# Minibinder variants against FrsA

The target was the fermentation-respiration switch protein FrsA (DUF1100 family) from the Terrabacteria group.

Target sequence: MVILAGDTQPMHRAAVRVARYLASVIPDSIPQAAVEAFTRQAALIDSPELSPATPAADLPFGWPASYWLDLRGDDPVAAAAALDKPMLILQGGRDYQVTVDDDLTSWQAGLAHRPDVVIRVYDADNHLFFPGSGPSTPAEYEPPQHVDPAVIADIAEWLAISSRR

Starting binder: GITLAEFLALWFDKLLDPDADNIRVTDEVDGRTYTLVLYENDGDPFTAYAVYSVDEEVDDEPADKGMEFNEYGFNMSLVIDV

Co-folded model of the target and the binder:
């Protein structure tokens, strides 16, 4: 199994982190009051007070409390750890949506001990594995691009080894 | 035929095409038939699941595999099942 940009963090926490990141690297991209409101909404999802009766208006994106409660059960690292198959886990080093510090750390903690799991980081790549330099921004996705040839080559090599039984 | 890296590059270029609806590449690599098929799911952000196959048929319909993938809790990931 090949996993590209393997997200592990709950969506509401990732969304707050992305909003704060964009506010820090793009002046005037997101009003401070909007970041604060979103942070309060996301904190309610982590609270023991969250219930099916919680108003959707108090929650991120206005989504129902039942949807957010259902997401609490998700654990992609635990699900992958239960699979008895080789894995290649690929991470962009400049990815601000799925990050080295927040998401890859979970993959390393759960699976790096397995001899059939390979984890690779592409320091120059963003979320779609486009090479670049400096802090990644949404503008990077506007021009037509190709996935990093190094990523393609590594997937091809891994697949060729896996098919040679 | 083409190399496996050229095969994958073609498939990734289709994945990045905003007009692509059904992303399937089938070609010969070293005398073998390779197929890579995207099965979309209803995740937000868009979550993608694909199946890689050699000399075997791959179903055209996004089957129970896409549902199994969503149950693992991936939201912004591309997964290629081998």
């Amino acid at each position: 199994m090949v996993i590209l940009a393997g997200d592990t963090q709950p969506m509401h926490r990732a969304a707050v982190r992305v909003a704060r990141y964009l506010a820090s690297v793009i002046p005037d991209s997101i009003p401070q009051a909007a970041v604060e409101a979103f942070t309060r909404q996301a904190a309610l999802i982590d609270s023991p007070e969250l219930s099916p009766a919680t108003p959707a208006a108090d929650l991120p994106f206005g989504w129902p409390a039942s949807y957010w409660l259902d997401l609490r059960g998700d654990d992609p690292v635990a699900a992958a750890a239960a699979l008895d198959k080789p894995m290649l886990i690929l991470q962009g080093g400049r990815d601000y949506q799925v990050t080295v510090d927040d998401d890859l750390t979970s993959w390393q903690a759960g699976l790096a001990h397995r001899p059939d799991v390979v984890i690779r980081v592409y320091d120059a790549d963003n979320h779609l594995f486009f090479p670049g330099s400096g802090p990644s921004t949404p503008a990077e996705y506007e021009p037509p691009q190709h996935v990093d040839p190094a990523v393609i080559a590594d997937i091809a090599e891994w697949l060729a080894i896996s098919s040679r039984r | 035929g083409i190399t496996l890296a050229e095969f994958l590059a073609l498939w990734f270029d289709k994945l990045l095409d905003p007009d692509a609806d059904n992303i399937r590449v089938t070609d010969e690599v070293d005398g073998r038939t390779y197929t890579l098929v995207l099965y979309e799911n209803d995740g937000d952000p868009f979550t993608a699941y694909a199946v890689y196959s050699v000399d075997e048929e791959v179903d055209d319909e996004p089957a129970d595999k896409g549902m199994e993938f969503n149950e693992y809790g991936f939201n912004m990931s591309l997964v290629i099942d081998v």

All structures and binding outcomes described here were computed, not measured.

## Round 1: F12V/S77M/V82I

The bottom line on F12V/S77M/V82I was poorer predicted binding, so the starting design remained the parent. In binder strand 4, Ser77 had hydrogen-bonded to the target's Ala5 backbone and Asp7, whereas methionine only rested against Ala5. The smaller Val12 lost Phe12's contact with target Leu4, while Ile82 stayed on target Leu159. Lost hydrogen bonds and thinner packing may both have mattered, though the binder also shifted position.

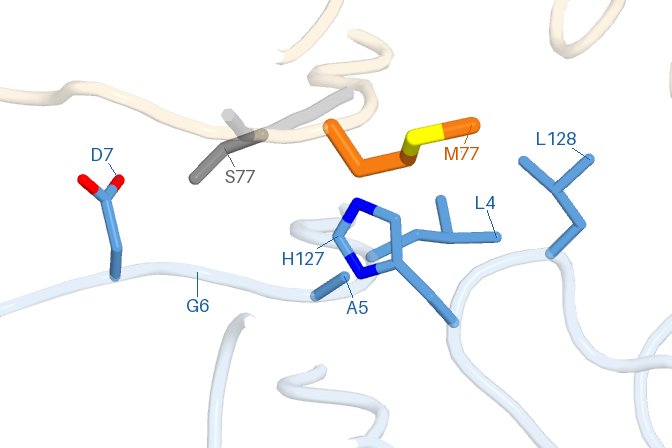
S77M with target Ala5, Gly6 and Asp7, showing the old side chain in gray, the new one in orange and target residues in blue. Each close-up shows one of several predicted models, with close polar atoms joined by dashes; the text counts only contacts that most of the models share.

## Round 2: N75A

The N75A variant was predicted to associate far more readily than the parent, and replaced it. Binder loop residue Asn75 had hydrogen-bonded to target Asp7; alanine instead bonded through its backbone to target His127. The binder moved, bringing its Leu16, Phe46 and Phe69 against target Leu128, Met11 and Tyr141, respectively, while its Tyr72 and Phe74 gave up earlier contacts. Removing the polar side chain probably let the loop settle into a better overall fit.

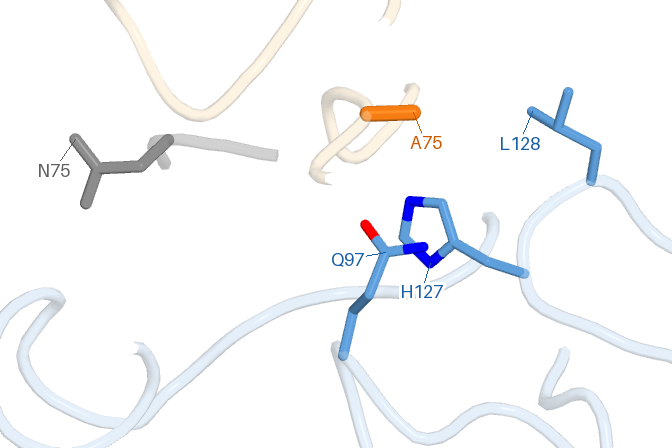
N75A with target Gln97, His127 and Leu128, the old binder overlaid on the new pose.

## Round 3: F12M/L16R

The F12M/L16R change was predicted to hurt binding badly and was dropped. In binder helix 1, Phe12 had touched target Leu4, Val147, Ile152 and Ile155, but methionine reached only Val147 and Ile152. Binder Arg16 kept target Phe130 and traded Leu128 for hydrogen bonds to the backbone of target Tyr141 and Gln145. The new polar contacts apparently could not make up for the lost hydrophobic packing.

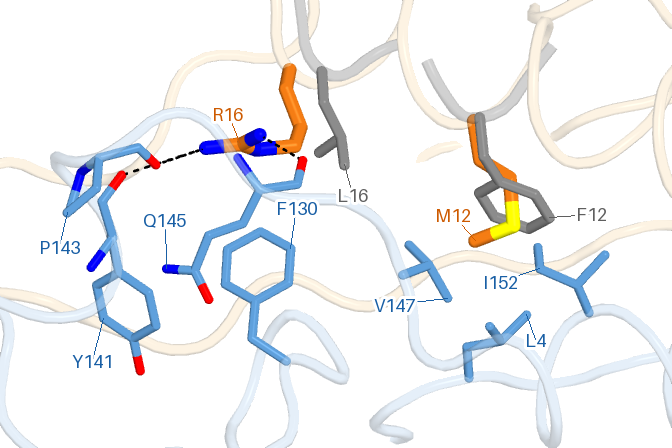
F12M/L16R with target Leu4, Phe130, Tyr141, Gln145, Val147 and Ile152.

## Round 4: L4I/M67W/L78E

For L4I/M67W/L78E, the bottom line was much poorer predicted binding, and the parent stayed. The variant could not be placed reliably on the target, so its contacts were unknown. In the parent, binder Leu4 lay against target Ala156, and binder Met67 grazed target Leu128. Binder Leu78 paired backbones with target Leu4 and packed against it. A charge at that hydrophobic spot was a plausible cause, but was not tested alone.

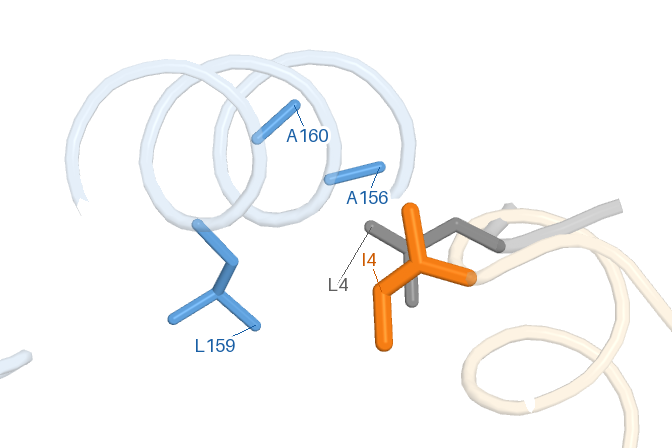
The L4I site with target Ala156, Leu159 and Ala160.

## Round 5: L8I/D81R

The L8I/D81R variant was modelled as associating far less readily than the parent and was set aside. In binder helix 1, Ile8 kept target Ile155 and Ala156 but touched Ile152 in place of Leu159. Binder Asp81 had formed a salt bridge with target Lys85, whereas arginine found no stable partner. Binder Leu16 and Val82 also came away from target Leu128 and Leu159, respectively. The branched isoleucine may have seated the helix less well, or arginine may have been unwelcome near the lysine.

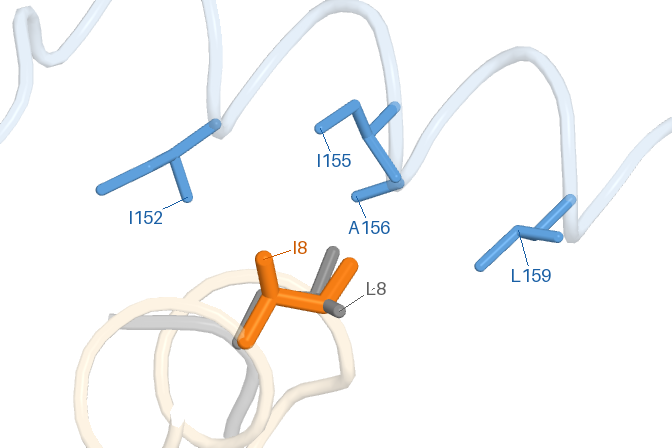
L8I with target Ile152, Ile155, Ala156 and Leu159.

## Round 6: Y52L/D81L

The Y52L/D81L change helped predicted binding, and both swaps entered the parent. In binder strand 3, Leu52 touched target Leu159 as tyrosine had. Binder Leu81 exchanged the salt bridge for packing against target Met1, suggesting that the bridge was dispensable. Elsewhere, binder Leu4 took over from Leu8 on target Leu159, and binder Pro45 met target Trp63. Better hydrophobic contact probably helped, though neither swap could be credited alone.

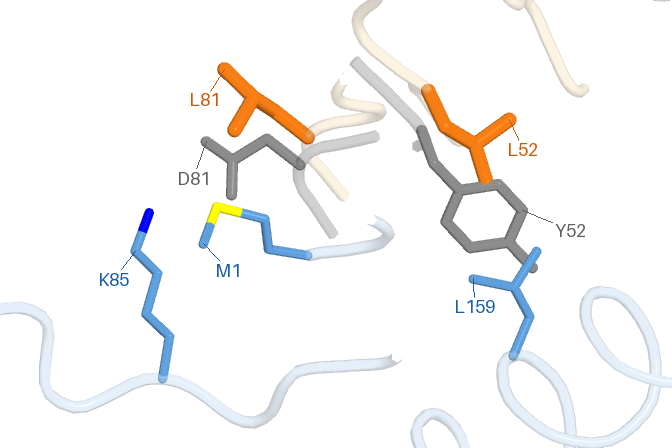
Y52L/D81L with target Met1, Lys85 and Leu159.

## Round 7: F69H/V79F

F69H/V79F came out with poorer predicted binding and was not kept. Binder Phe69 had lain against target Leu128 and Tyr141, but the more polar histidine made no lasting contact. Binder Val79 had packed against target Met1, whereas phenylalanine only brushed target Gln97 and His127. The binder shifted and its Pro45 left target Trp63 and Tyr67, so the cost may have spread beyond the swapped positions.

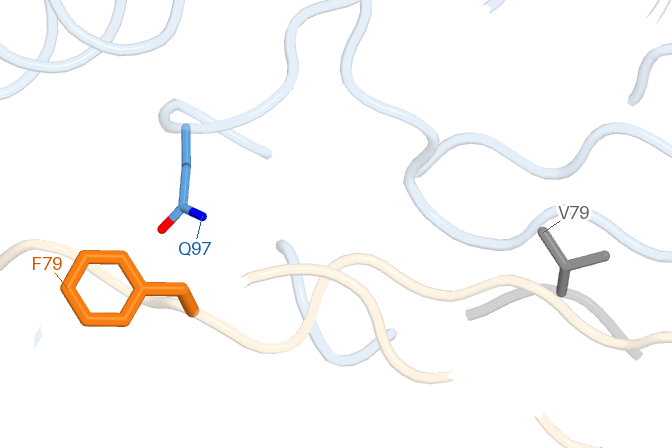
V79F with target Gln97, the old binder overlaid on the new pose.

## Round 8: G43D/F69V/M76P

The G43D/F69V/M76P variant was predicted to associate more readily and became the parent. All three swaps lay in binder loops. Asp43 just grazed target Tyr67, Val69 kept target Tyr141 but lost Leu128, and Pro76 preserved the backbone hydrogen bond to target His127. Binder Gly73 gained a backbone hydrogen bond to target Tyr96. Proline may have steadied the loop, but the contacts did not single out a cause.

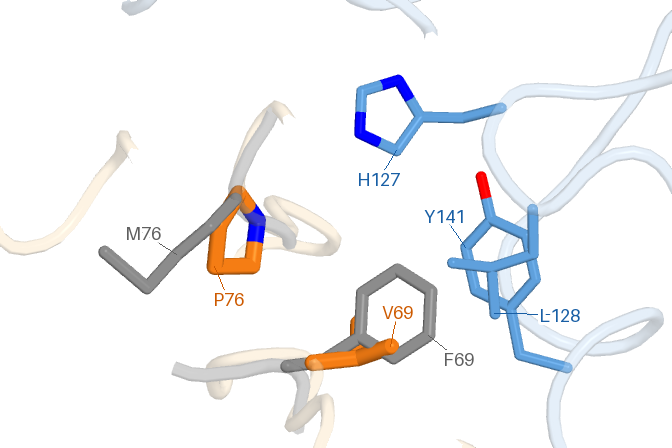
F69V/M76P with target His127, Leu128 and Tyr141.

## Round 9: L4I/V69P/I80Q

The L4I/V69P/I80Q change hurt computed binding severely, leaving the parent in place. Binder Ile4 and Pro69 kept their predecessors' contacts. Binder Ile80 had paired backbones with target Val2 and packed against target Leu4; glutamine did neither and touched target Met1. The Val2 pairing passed to binder Leu81, binder Ser77 lost its bonds to target Asp7, and binder Asp44 came close to that like-charged residue. This pattern suggested that strand 4 had slipped out of register.

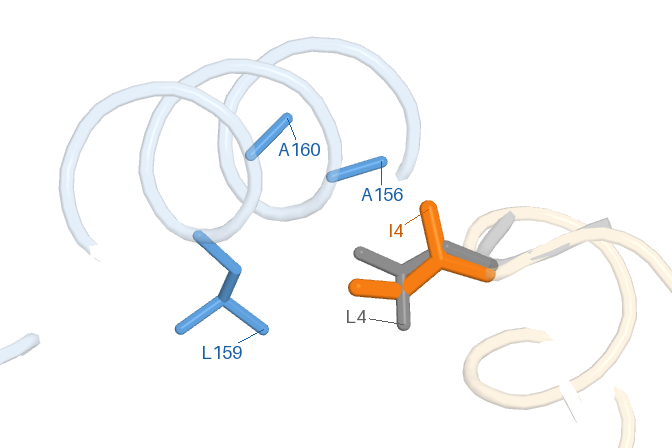
L4I with target Ala156, Leu159 and Ala160.

## Round 10: P45W/F74K/L78F

The bottom line on P45W/F74K/L78F was weaker predicted binding, and the parent stood. Binder Phe74 had nestled among target Met11, Ala14, Ala15, Val18, Phe61 and Gln97, whereas lysine merely skimmed Gln97. Binder Trp45 held target Trp63 but lost Tyr67, and binder Phe78 kept both pairing and packing with target Leu4. Vacating the largely hydrophobic pocket around Phe74 seemed the likeliest cost.

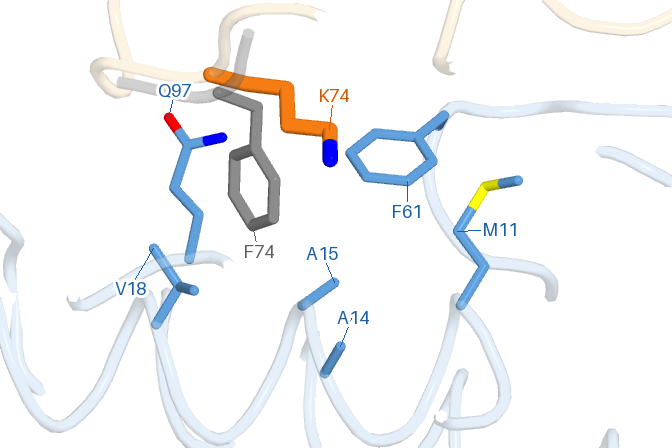
F74K with target Met11, Ala14, Ala15, Val18, Phe61 and Gln97.

## Round 11: S77T

The S77T variant was expected to associate about as readily as the parent, which kept serine. Threonine preserved the hydrogen bonds to target Ala5 and Asp7, consistent with the shared hydroxyl being the useful feature. It also packed against target Ala5 and Gly6, without evident benefit.

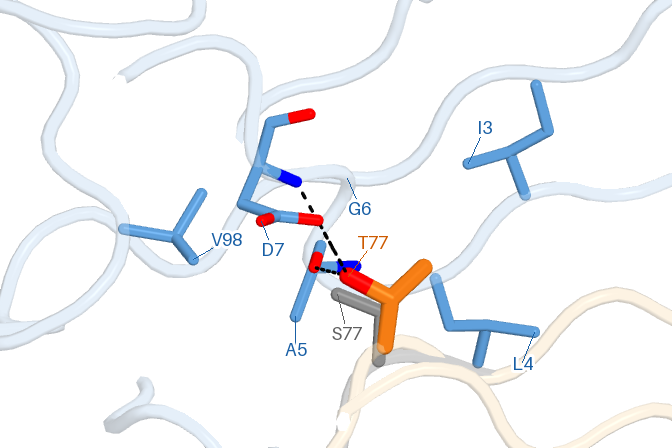
S77T with target Ala5, Gly6 and Asp7.

## Round 12: D44M/P76N/S77L

The D44M/P76N/S77L change was predicted to hurt binding greatly and was discarded. Binder Asn76 lost the backbone bond to target His127. Binder Leu77, lacking a hydroxyl, exchanged the bonds to target Ala5 and Asp7 for contact with Gly6. Binder position 44 stayed marginal, while binder Phe46 left target Met11 and Phe61. Losing neighbouring polar anchors probably loosened the junction between the loop and strand 4.

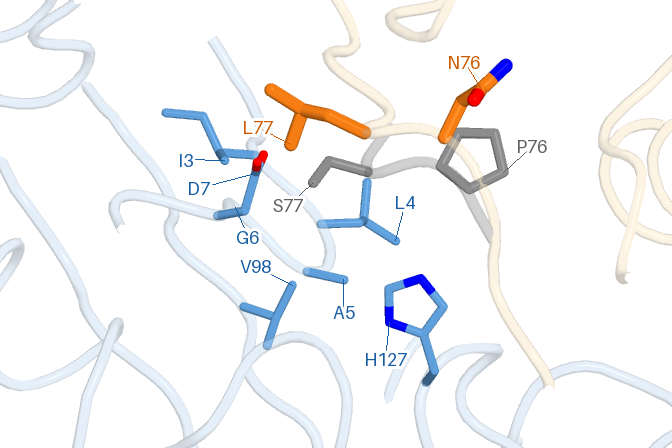
P76N/S77L with target Ala5, Gly6, Asp7 and His127.

## Round 13: L8D/L52F/S77A

L8D/L52F/S77A gave much poorer predicted binding and was not carried forward. No dependable bound arrangement emerged, so only the parent's contacts offered clues. Aspartate put a charge where binder Leu8 had met target Ile155 and Ala156, and alanine removed binder Ser77's hydroxyl. Either seemed a likelier cause than binder Phe52, since tyrosine had earlier fitted there against target Leu159.

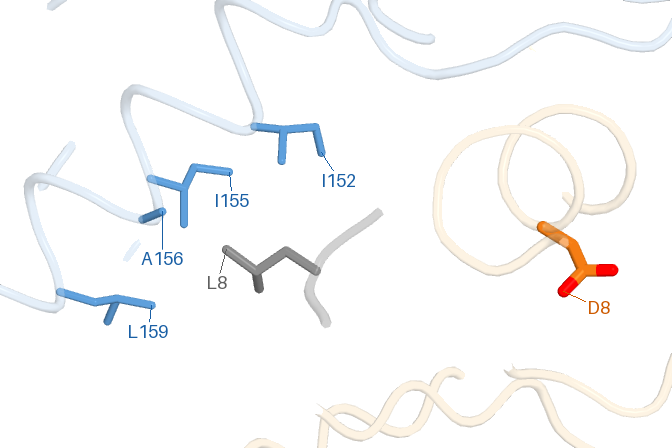
L8D with target Ile152, Ile155, Ala156 and Leu159, the variant overlaid on the parent's pose.

## Round 14: D13Q/F46H/I80F

The D13Q/F46H/I80F variant was modelled as associating less readily than the parent, which was retained. Binder Gln13 lost aspartate's hydrogen bond to target His146. Binder His46 kept target Met11 but lost Phe61. Binder Phe80 maintained the strand pairing and added packing against target Val2 and Ile155, which apparently did not offset the losses.

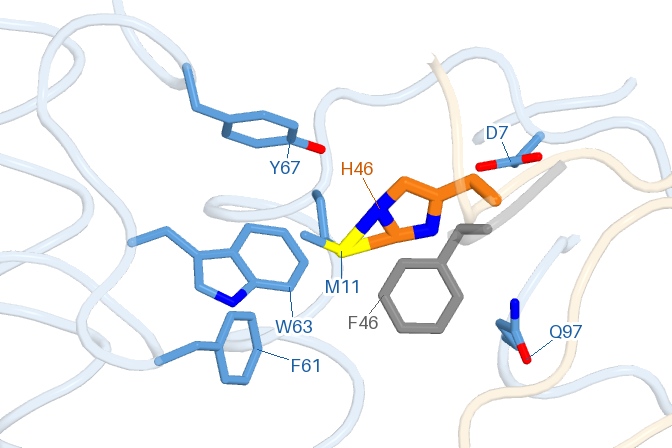
F46H with target Met11, Phe61, Trp63 and Tyr67.

## Round 15: P76H/S77H

The P76H/S77H change hurt predicted binding and was dropped. Binder His76 kept the backbone bond to target His127. Binder His77 lay along target Ala5, Gly6 and Asp7 and still hydrogen-bonded to Asp7, but lost serine's bonds to the target backbone. That loss, or a more flexible loop without proline, may have been responsible.

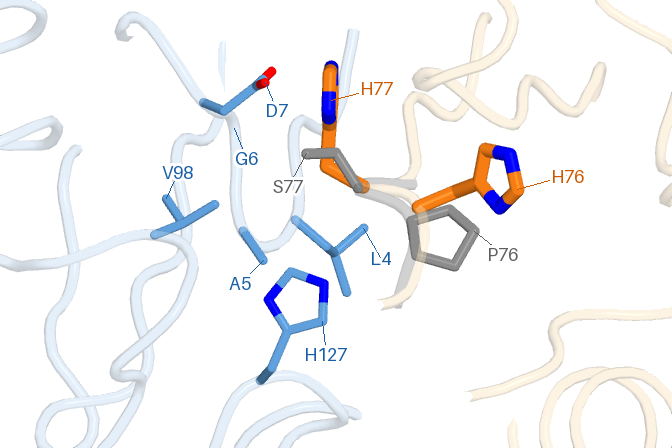
P76H/S77H with target Ala5, Gly6, Asp7 and His127.

## The N75A/Y52L/D81L/G43D/F69V/M76P design

The round 8 variant ranked best overall, with far better predicted binding than the start and a confidently modelled interface.

Final binder: GITLAEFLALWFDKLLDPDADNIRVTDEVDGRTYTLVLYENDDDPFTAYAVLSVDEEVDDEPADKGMEVNEYGFAPSLVILV

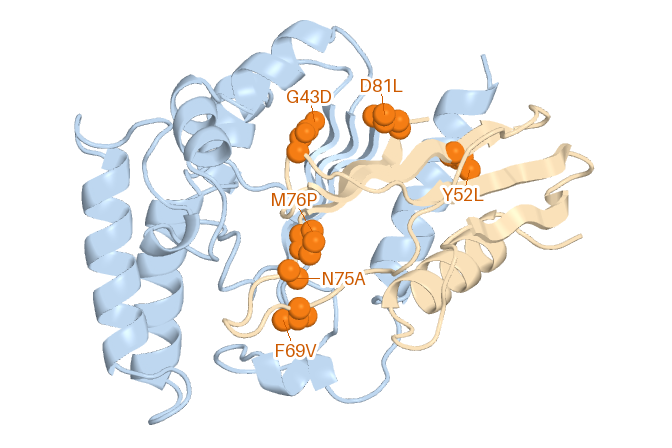
The final complex, with the target in pale blue, the binder in pale orange and side chains that differ from the start as orange spheres.

## What FrsA wanted from a binder

Most swaps came in groups, so these preferences were largely inferred.

The predictions favored a binder strand paired with target Val2 and Leu4, with hydrophobic side chains at binder positions 78 to 82. Binder Leu78 and Ile80 supplied the pairing, while Val79 and Leu81 covered target Met1. Binder position 77 did best with serine or threonine, small hydroxyl residues that bonded to target Ala5 and Asp7.

In the binder's loops, they favored alanine over asparagine at 75, the only gain traced to a single swap, with Pro76 beside it and both backbones bonded to target His127. Binder Phe74 filled a hydrophobic pocket, and binder Pro45, Phe46, Val69 and Tyr72 met aromatic target residues.

On binder helix 1, they favored a hydrophobic face of Leu4, Leu8, Phe12 and Leu16, with Asp13 bonded to target His146. Binder Leu52 added packing against target Leu159.

Predicted binding fell in variants that put charged or polar residues at binder positions 8, 16, 46, 69, 74, 78 or 80, shrank Phe12, or removed the hydroxyl at 77, even when they gained other contacts.